The target is a KTSC domain-containing protein from Sphingomonadaceae.

Target sequence: MFDITSQAAIDTTAVHLKGRDGEFLYTTDGKPVQIVIYGPSSKQFSVIEARQTNRVLKRMNDNDGKHTAVAPEQRAAEQAEDLAELTVSFENLAYPPAGTLKGKELFQALYADSTLGFIPPQIIKAMKDWGNFKPGSTGN

Starting nanobody, numbered sequentially along the chain: DVQLQESGGGLVQAGGSLRLSCAASGSDIKFYSMGWWRQAPGKEREFVARIRGGTEITLADSVKGRFTISIDSAENTLALQMNRLKPEDTAVYYCFAWDFDFYWGQGTQVTVSS

Every structure and outcome here is a computed prediction, with no laboratory measurement behind it.

The first variant changes the binder's Gly53 to Arg in CDR2, where the glycine only grazes the target's Phe133. Is it a stronger or weaker binder than the starting design, the initial reference?

Prediction: Stronger. The arginine rests against target Pro40 and hydrogen bonds to Ser41 beside it. These contacts may help, as may simply replacing a flexible glycine in the loop. Arg53 is carried into the new reference.

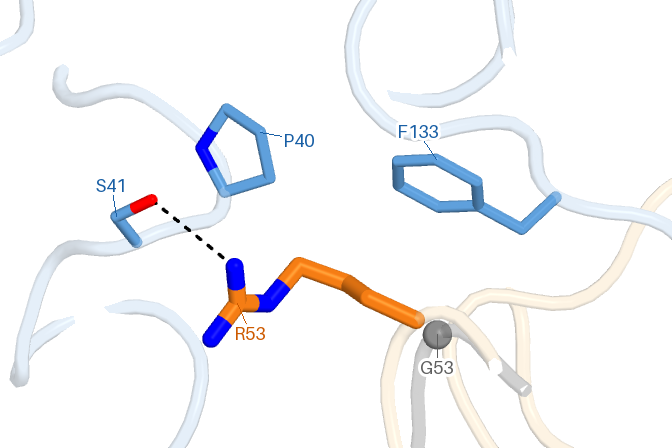
Gly53 to Arg, with the old side chain gray, the new one orange, and target Pro40, Ser41 and Phe133 blue. Each close-up shows one of several predicted models, with close polar atoms joined by dashes; some don't hold up in repeat predictions, and the text doesn't count them.

Binder Arg50, also in CDR2, makes only glancing contact with target Glu49. Does Arg50 to Tyr improve binding, or is it a liability?

Prediction: It is a liability, so Arg50 stays. Tyrosine lies against Glu49 and hydrogen bonds to it, but the binder shifts and its Arg52 loses a salt bridge to that glutamate. This acidic spot probably prefers a positively charged neighbour.

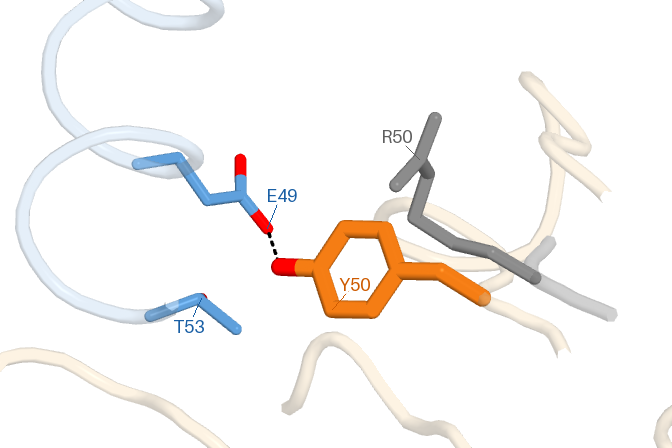
Arg50 to Tyr, shown with target Glu49 and Thr53.

In CDR1, binder Tyr32 lies against target Pro40 and Phe45 and hydrogen bonds to the Pro40 backbone. In which direction does Tyr32 to Gly shift affinity?

Prediction: Downward; affinity likely drops. Glycine keeps no lasting contact, and the binder settles differently. The likely cost is the loss of a ring that covers a nonpolar patch while offering a hydroxyl for hydrogen bonding. Tyr32 is kept.

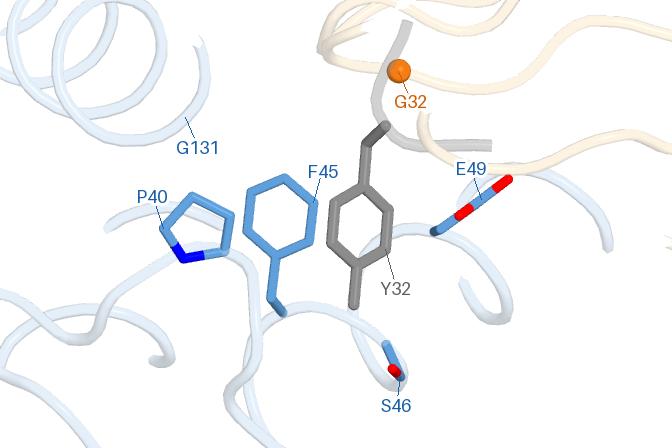
Tyr32 to Gly, shown with target Pro40, Phe45, Ser46 and Glu49.

The next variant combines Arg52 to Lys in CDR2 with Trp98 to Gln in CDR3. Binder Arg52 hydrogen bonds to target Ser46 and forms a salt bridge with Glu49. Binder Trp98 touches target Phe45, Ile48, Glu49 and Gln52, hydrogen bonding to the last. Is this variant worth pursuing for binding?

Prediction: No, it is expected to bind far worse, and neither substitution is kept. The binder cannot be placed reliably, so its new contacts are unknown. Removing a broad ring from the target helix is a plausible cause, but the two substitutions cannot be separated.

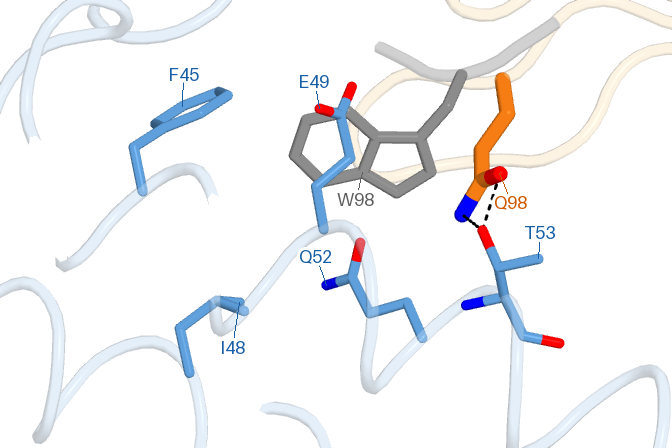
Trp98 to Gln, shown with target Phe45, Ile48, Glu49, Gln52 and Thr53.

Binder Phe102 in CDR3 sits against Thr53 and Val56 on the target helix. Is the Phe102 to Lys variant likely to gain or lose affinity?

Prediction: Likely to lose a great deal. Lysine reaches target Gln52 and Val56, but the binder moves and its Trp98 leaves target Ile48. A charge is probably costly to bury on this largely nonpolar patch. The reference stands.

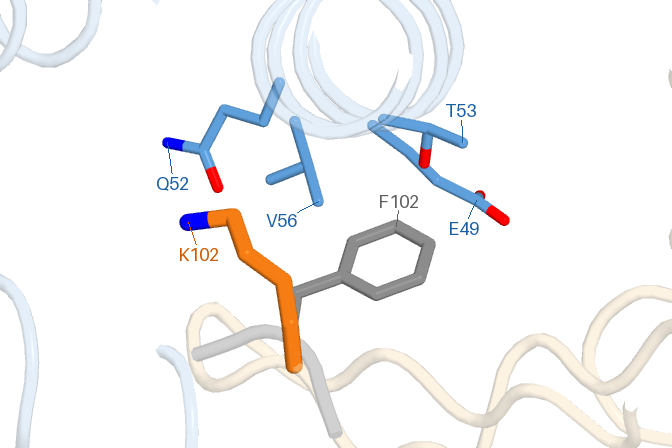
Phe102 to Lys, shown with target Gln52, Thr53 and Val56.

Arg52 to His replaces the CDR2 arginine that bonds to target Ser46 and pairs with Glu49. Is this variant a stronger or weaker binder than the reference?

Prediction: Weaker. Histidine touches target Phe45 and Glu49 in a shifted complex, and binder Glu56 picks up a hydrogen bond to target Ser46. The salt bridge is gone, which suggests that a short, mostly neutral ring cannot stand in for arginine's reach and charge. Arg52 remains.

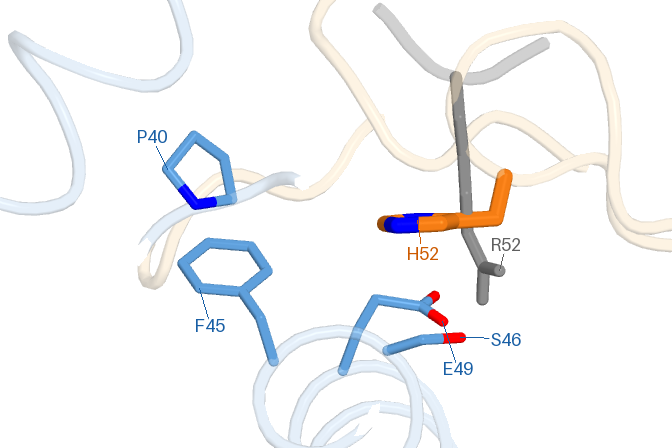
Arg52 to His, shown with target Phe45, Ser46 and Glu49.

Binder Ile29 in CDR1 has no persistent contact with the target. Does Ile29 to Val improve binding, or is it a liability?

Prediction: Neither; it is modelled as neutral. Valine makes no lasting contact either, so trimming one carbon here presumably matters little to the interface. The reference keeps Ile29.

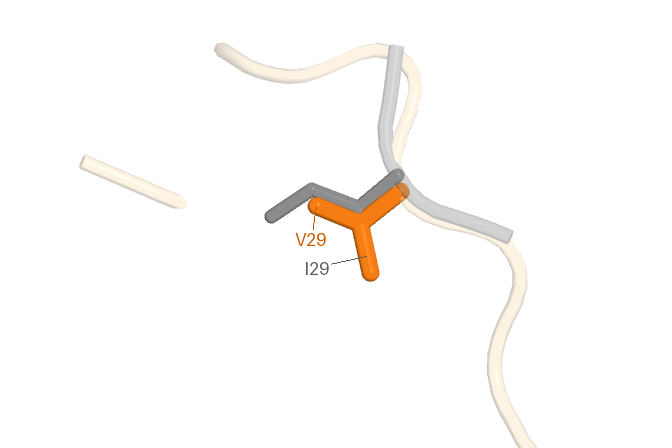
Ile29 to Val, with no target residue near enough to be drawn.

Tyr32 to Ile puts a branched aliphatic side chain in place of the CDR1 ring that covers target Pro40 and Phe45. Which way does affinity move?

Prediction: Downward; affinity likely falls. Isoleucine finds no stable contact, and the binder changes position. Since glycine also falls short, the site seems to need tyrosine's reach, flat ring or hydroxyl, and hydrophobicity alone is not enough. Tyr32 stays.

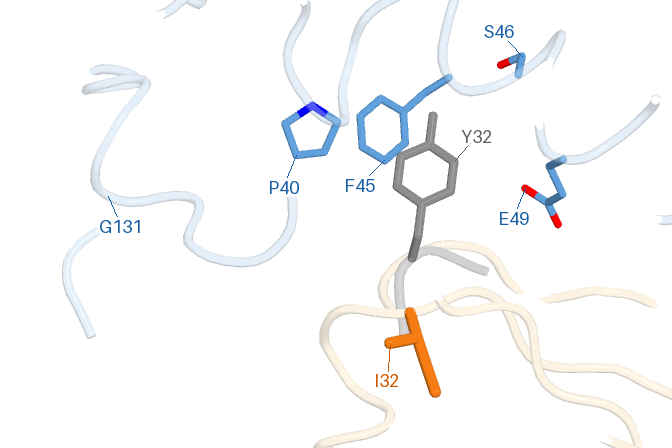
Tyr32 to Ile, shown with target Pro40, Phe45, Ser46 and Glu49.

Phe102 to Leu replaces the CDR3 ring that rests on target Thr53 and Val56. Is this variant worth pursuing for binding?

Prediction: Yes, it is expected to bind better. Leucine keeps both contacts, while binder Trp98 now also touches target Thr53 and binder Tyr32 touches target Ser46. Leucine is as uncharged as phenylalanine but smaller, which may let nearby residues settle closer. Leu102 joins Arg53 in the reference.

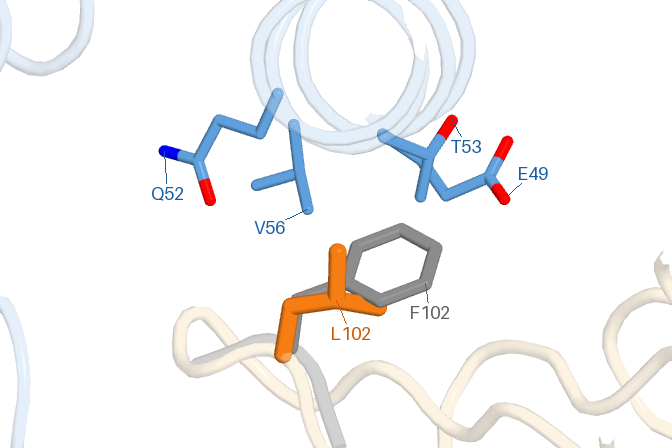
Phe102 to Leu, shown with target Gln52, Thr53 and Val56.

In this reference, binder Trp98 lies along target Ile48, Glu49, Gln52 and Thr53 and hydrogen bonds to Gln52. Is Trp98 to Phe likely to gain or lose affinity?

Prediction: Likely neither; affinity probably holds. Phenylalanine retains only the Ile48 and Glu49 contacts. As the binder adjusts, however, its Phe100 reaches target Ile48 and makes a backbone hydrogen bond to target Gln52, which may compensate. The reference keeps Trp98.

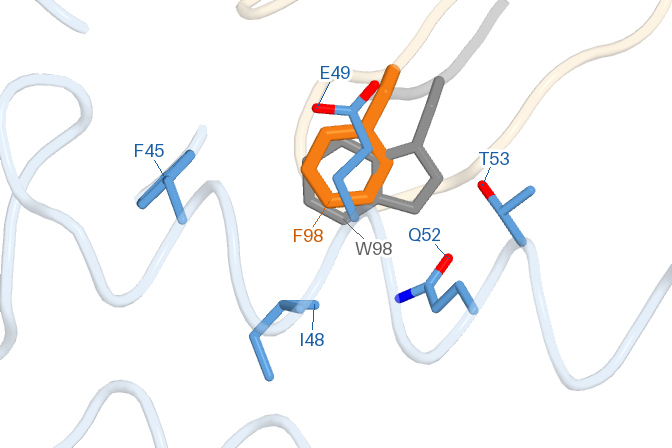
Trp98 to Phe, shown with target Ile48, Glu49, Gln52 and Thr53.

Another variant pairs Lys30 to Leu in CDR1 with Trp98 to Leu in CDR3. The lysine just brushes target Asn132, while the tryptophan spans the target helix from Ile48 to Thr53. Is this a stronger or weaker binder than the reference?

Prediction: Far weaker, and no dependable bound arrangement emerges. Since phenylalanine is tolerated at binder position 98, losing the aromatic ring is a reasonable suspect, though the change at position 30 may contribute. Both substitutions are dropped.

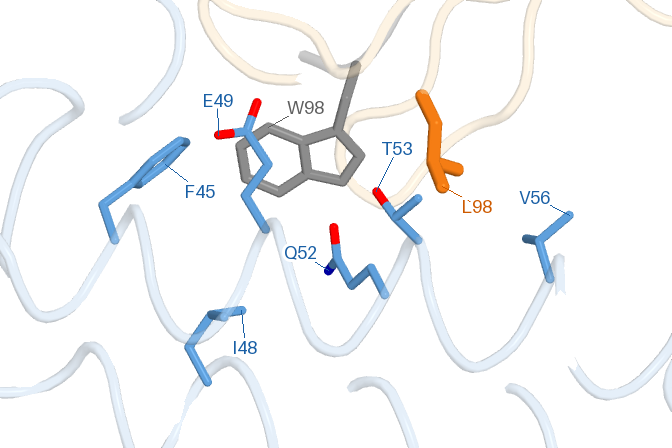
Trp98 to Leu, shown with target Ile48, Glu49, Gln52 and Thr53.

Binder Asp101 in CDR3 forms a salt bridge with target Lys128. Does Asp101 to Gly improve binding, or is it a liability?

Prediction: It is a liability. The glycine backbone hydrogen bonds to target Gln52, but the charge pair disappears, and the displaced binder loses framework contacts with target Met60 and Asn61. Aspartate probably anchors a loop that glycine loosens. Asp101 is retained.

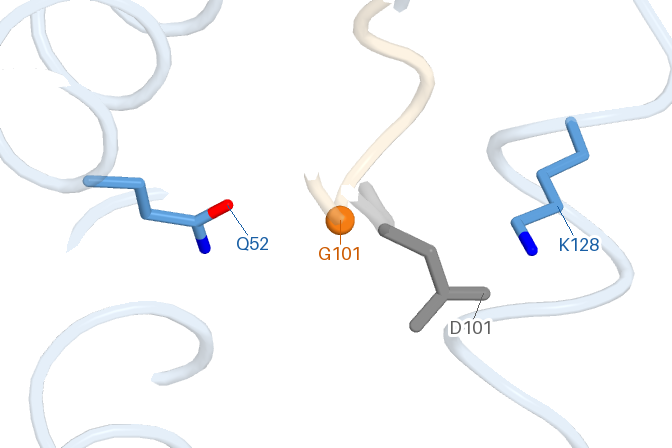
Asp101 to Gly, shown with target Gln52 and Lys128.

Binder Arg53 in CDR2 now rests against target Ser41. In which direction does Arg53 to Pro shift affinity?

Prediction: Neither direction; affinity is likely unchanged. Proline only skims target Trp130. The binder repositions, losing several Tyr32 contacts while its Arg50 and Arg52 gain hydrogen bonds to target Thr53 and the Pro40 backbone, respectively. Arginine's own contacts therefore look replaceable, and its advantage over glycine may partly reflect a less flexible loop. The reference keeps Arg53.

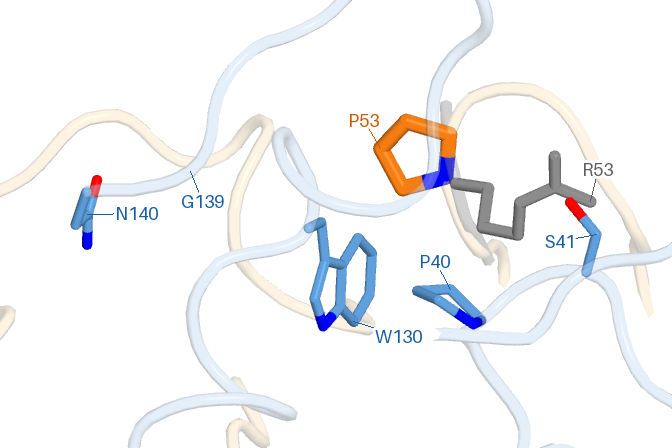
Arg53 to Pro, shown with target Pro40, Ser41 and Trp130.

Binder Phe100 in CDR3 nestles among target Phe45, Leu86, Met127 and Lys128. Is the Phe100 to His variant worth pursuing for binding?

Prediction: No, its computed binding is far worse. The binder's placement becomes too uncertain to assign contacts. A smaller, more polar ring probably fills this greasy pocket poorly and pays a price for leaving water. The reference is unchanged.

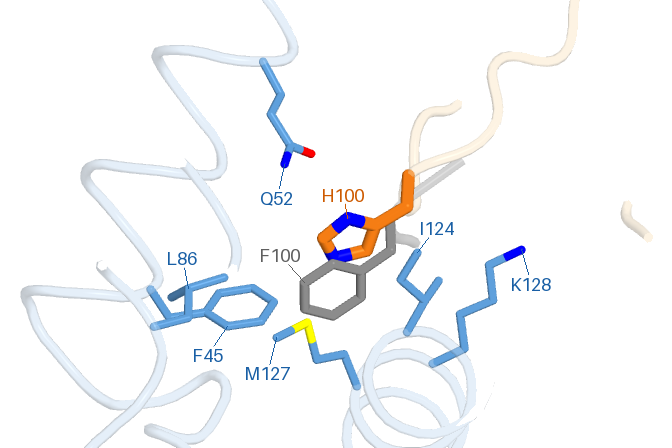
Phe100 to His, shown with target Phe45, Leu86, Met127 and Lys128.

Trp98 to Tyr changes the CDR3 ring that contacts target Ile48, Glu49, Gln52 and Thr53. Is this variant likely to gain or lose affinity?

Prediction: Likely to lose it, by a wide margin. Tyrosine still touches the last three but gives up Ile48 and the hydrogen bond to Gln52, and binder Tyr32 loses contacts as the complex rearranges. Because phenylalanine is tolerated, the added hydroxyl may be badly placed, although the contacts alone do not explain so large a drop. Trp98 stays.

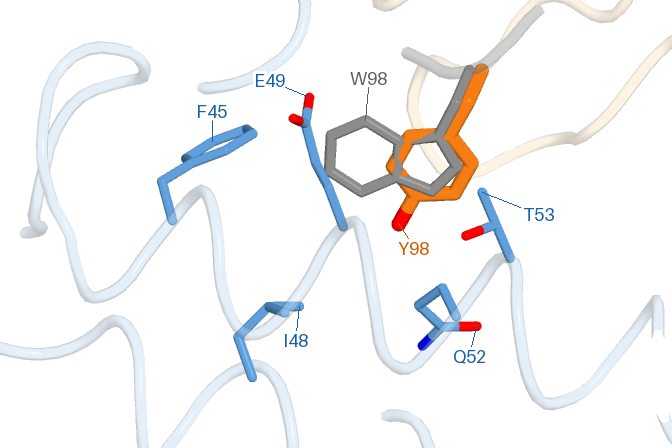
Trp98 to Tyr, shown with target Ile48, Glu49, Gln52 and Thr53.

Asp28 to Asn in CDR1 comes together with Phe100 to Trp in CDR3. The aspartate has no regular target contact, and the phenylalanine sits among target Phe45, Leu86, Met127 and Lys128. Is this variant a stronger or weaker binder than the reference?

Prediction: Stronger. Binder Asn28 remains out of contact, while Trp100 meets target Ile48, Asp82, Leu83, Leu86, Ile124, Met127 and Lys128. Fuller occupation of this mostly hydrophobic pocket between helices is a plausible reason, but neither substitution is tested alone, so the gain belongs to the pair. Both enter the reference.

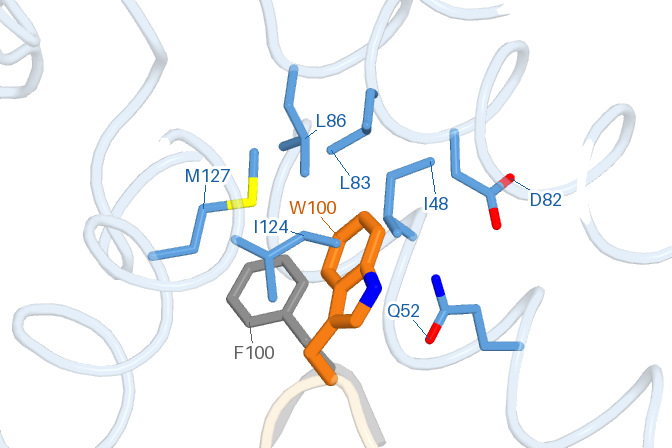
Phe100 to Trp, shown with target Ile48, Asp82, Leu83, Leu86, Ile124 and Met127.

In the updated reference, binder Arg53 leans on target Pro40. Does Arg53 to Tyr improve binding, or is it a liability?

Prediction: It is a liability. Tyrosine also touches Pro40, but the binder shifts and its Tyr32 comes away from target Pro40 and Phe45. The bulky ring may crowd that patch. Proline displaces Tyr32 without a predicted penalty, however, so this is at best a partial explanation. Arg53 is kept.

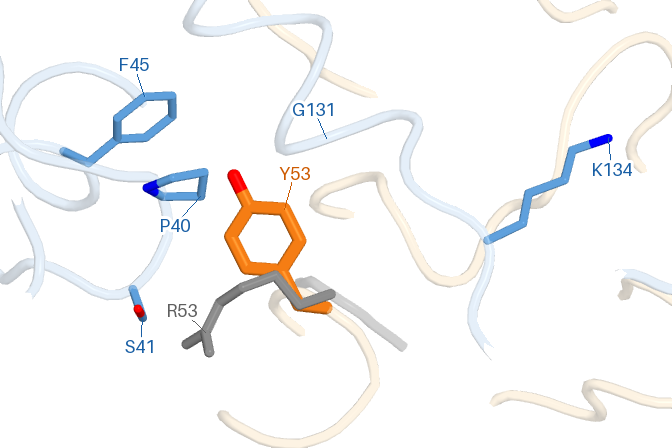
Arg53 to Tyr, shown with target Pro40, Ser41 and Phe45.

Binder Leu102 in CDR3 lies against target Thr53 and Val56. Which way does Leu102 to Ile move affinity?

Prediction: Neither way; affinity likely stays about the same. Isoleucine touches target Gln52 and Val56, and the repositioned CDR1 trades contacts with target Glu49 and Asn132 for ones with Trp130. Either medium-sized aliphatic side chain seems to suit the site. Leu102 remains.

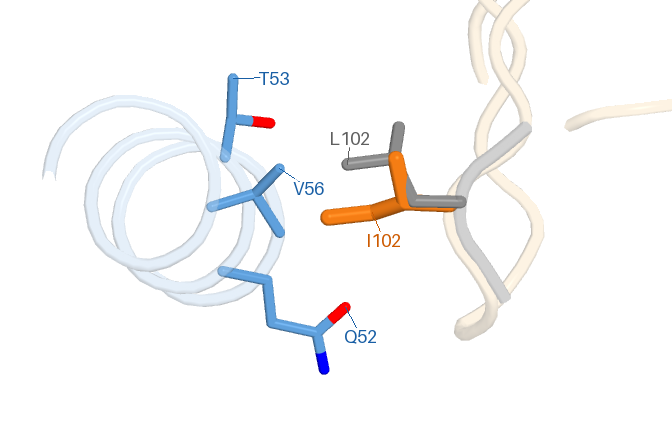
Leu102 to Ile, shown with target Gln52, Thr53 and Val56.

The best design overall carries Asp28 to Asn, Gly53 to Arg, Phe100 to Trp and Phe102 to Leu. It is predicted to bind far better than the starting nanobody, and its interface is modelled with confidence.

Final sequence: DVQLQESGGGLVQAGGSLRLSCAASGSNIKFYSMGWWRQAPGKEREFVARIRRGTEITLADSVKGRFTISIDSAENTLALQMNRLKPEDTAVYYCFAWDWDLYWGQGTQVTVSS

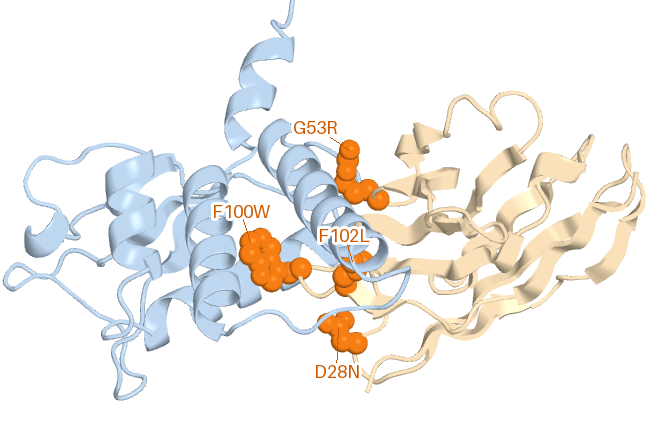
The whole final complex, with the target pale blue, the binder pale orange and the side chains that differ from the start as orange spheres.

Against this target, the predictions favor a CDR3 with nonpolar side chains sized to their sites. Binder position 100 suits a large hydrophobic ring in the pocket lined by target Leu83, Leu86, Ile124 and Met127. Tryptophan fares best there, though it is tested only alongside Asn28. Binder position 98 takes tryptophan or phenylalanine, and position 102 prefers leucine or isoleucine against target Val56. The framework's Trp37, Arg45 and Trp104 extend the interface over target Val56, Leu57 and Met60, but no variant probes them.

Around this core, the predictions favor matching charges: binder Arg50 and Arg52 facing target Glu49, and binder Asp101 facing target Lys128. They also favor binder Tyr32 over the target's Pro40 and Phe45, and arginine at binder position 53, where proline does about as well.

They argue against removing those charge pairs or placing glycine or isoleucine at binder position 32, and against glycine or tyrosine at 53. The largest predicted losses from single substitutions come from bringing polar groups into the CDR3 core, as with tyrosine at 98, histidine at 100 and lysine at 102.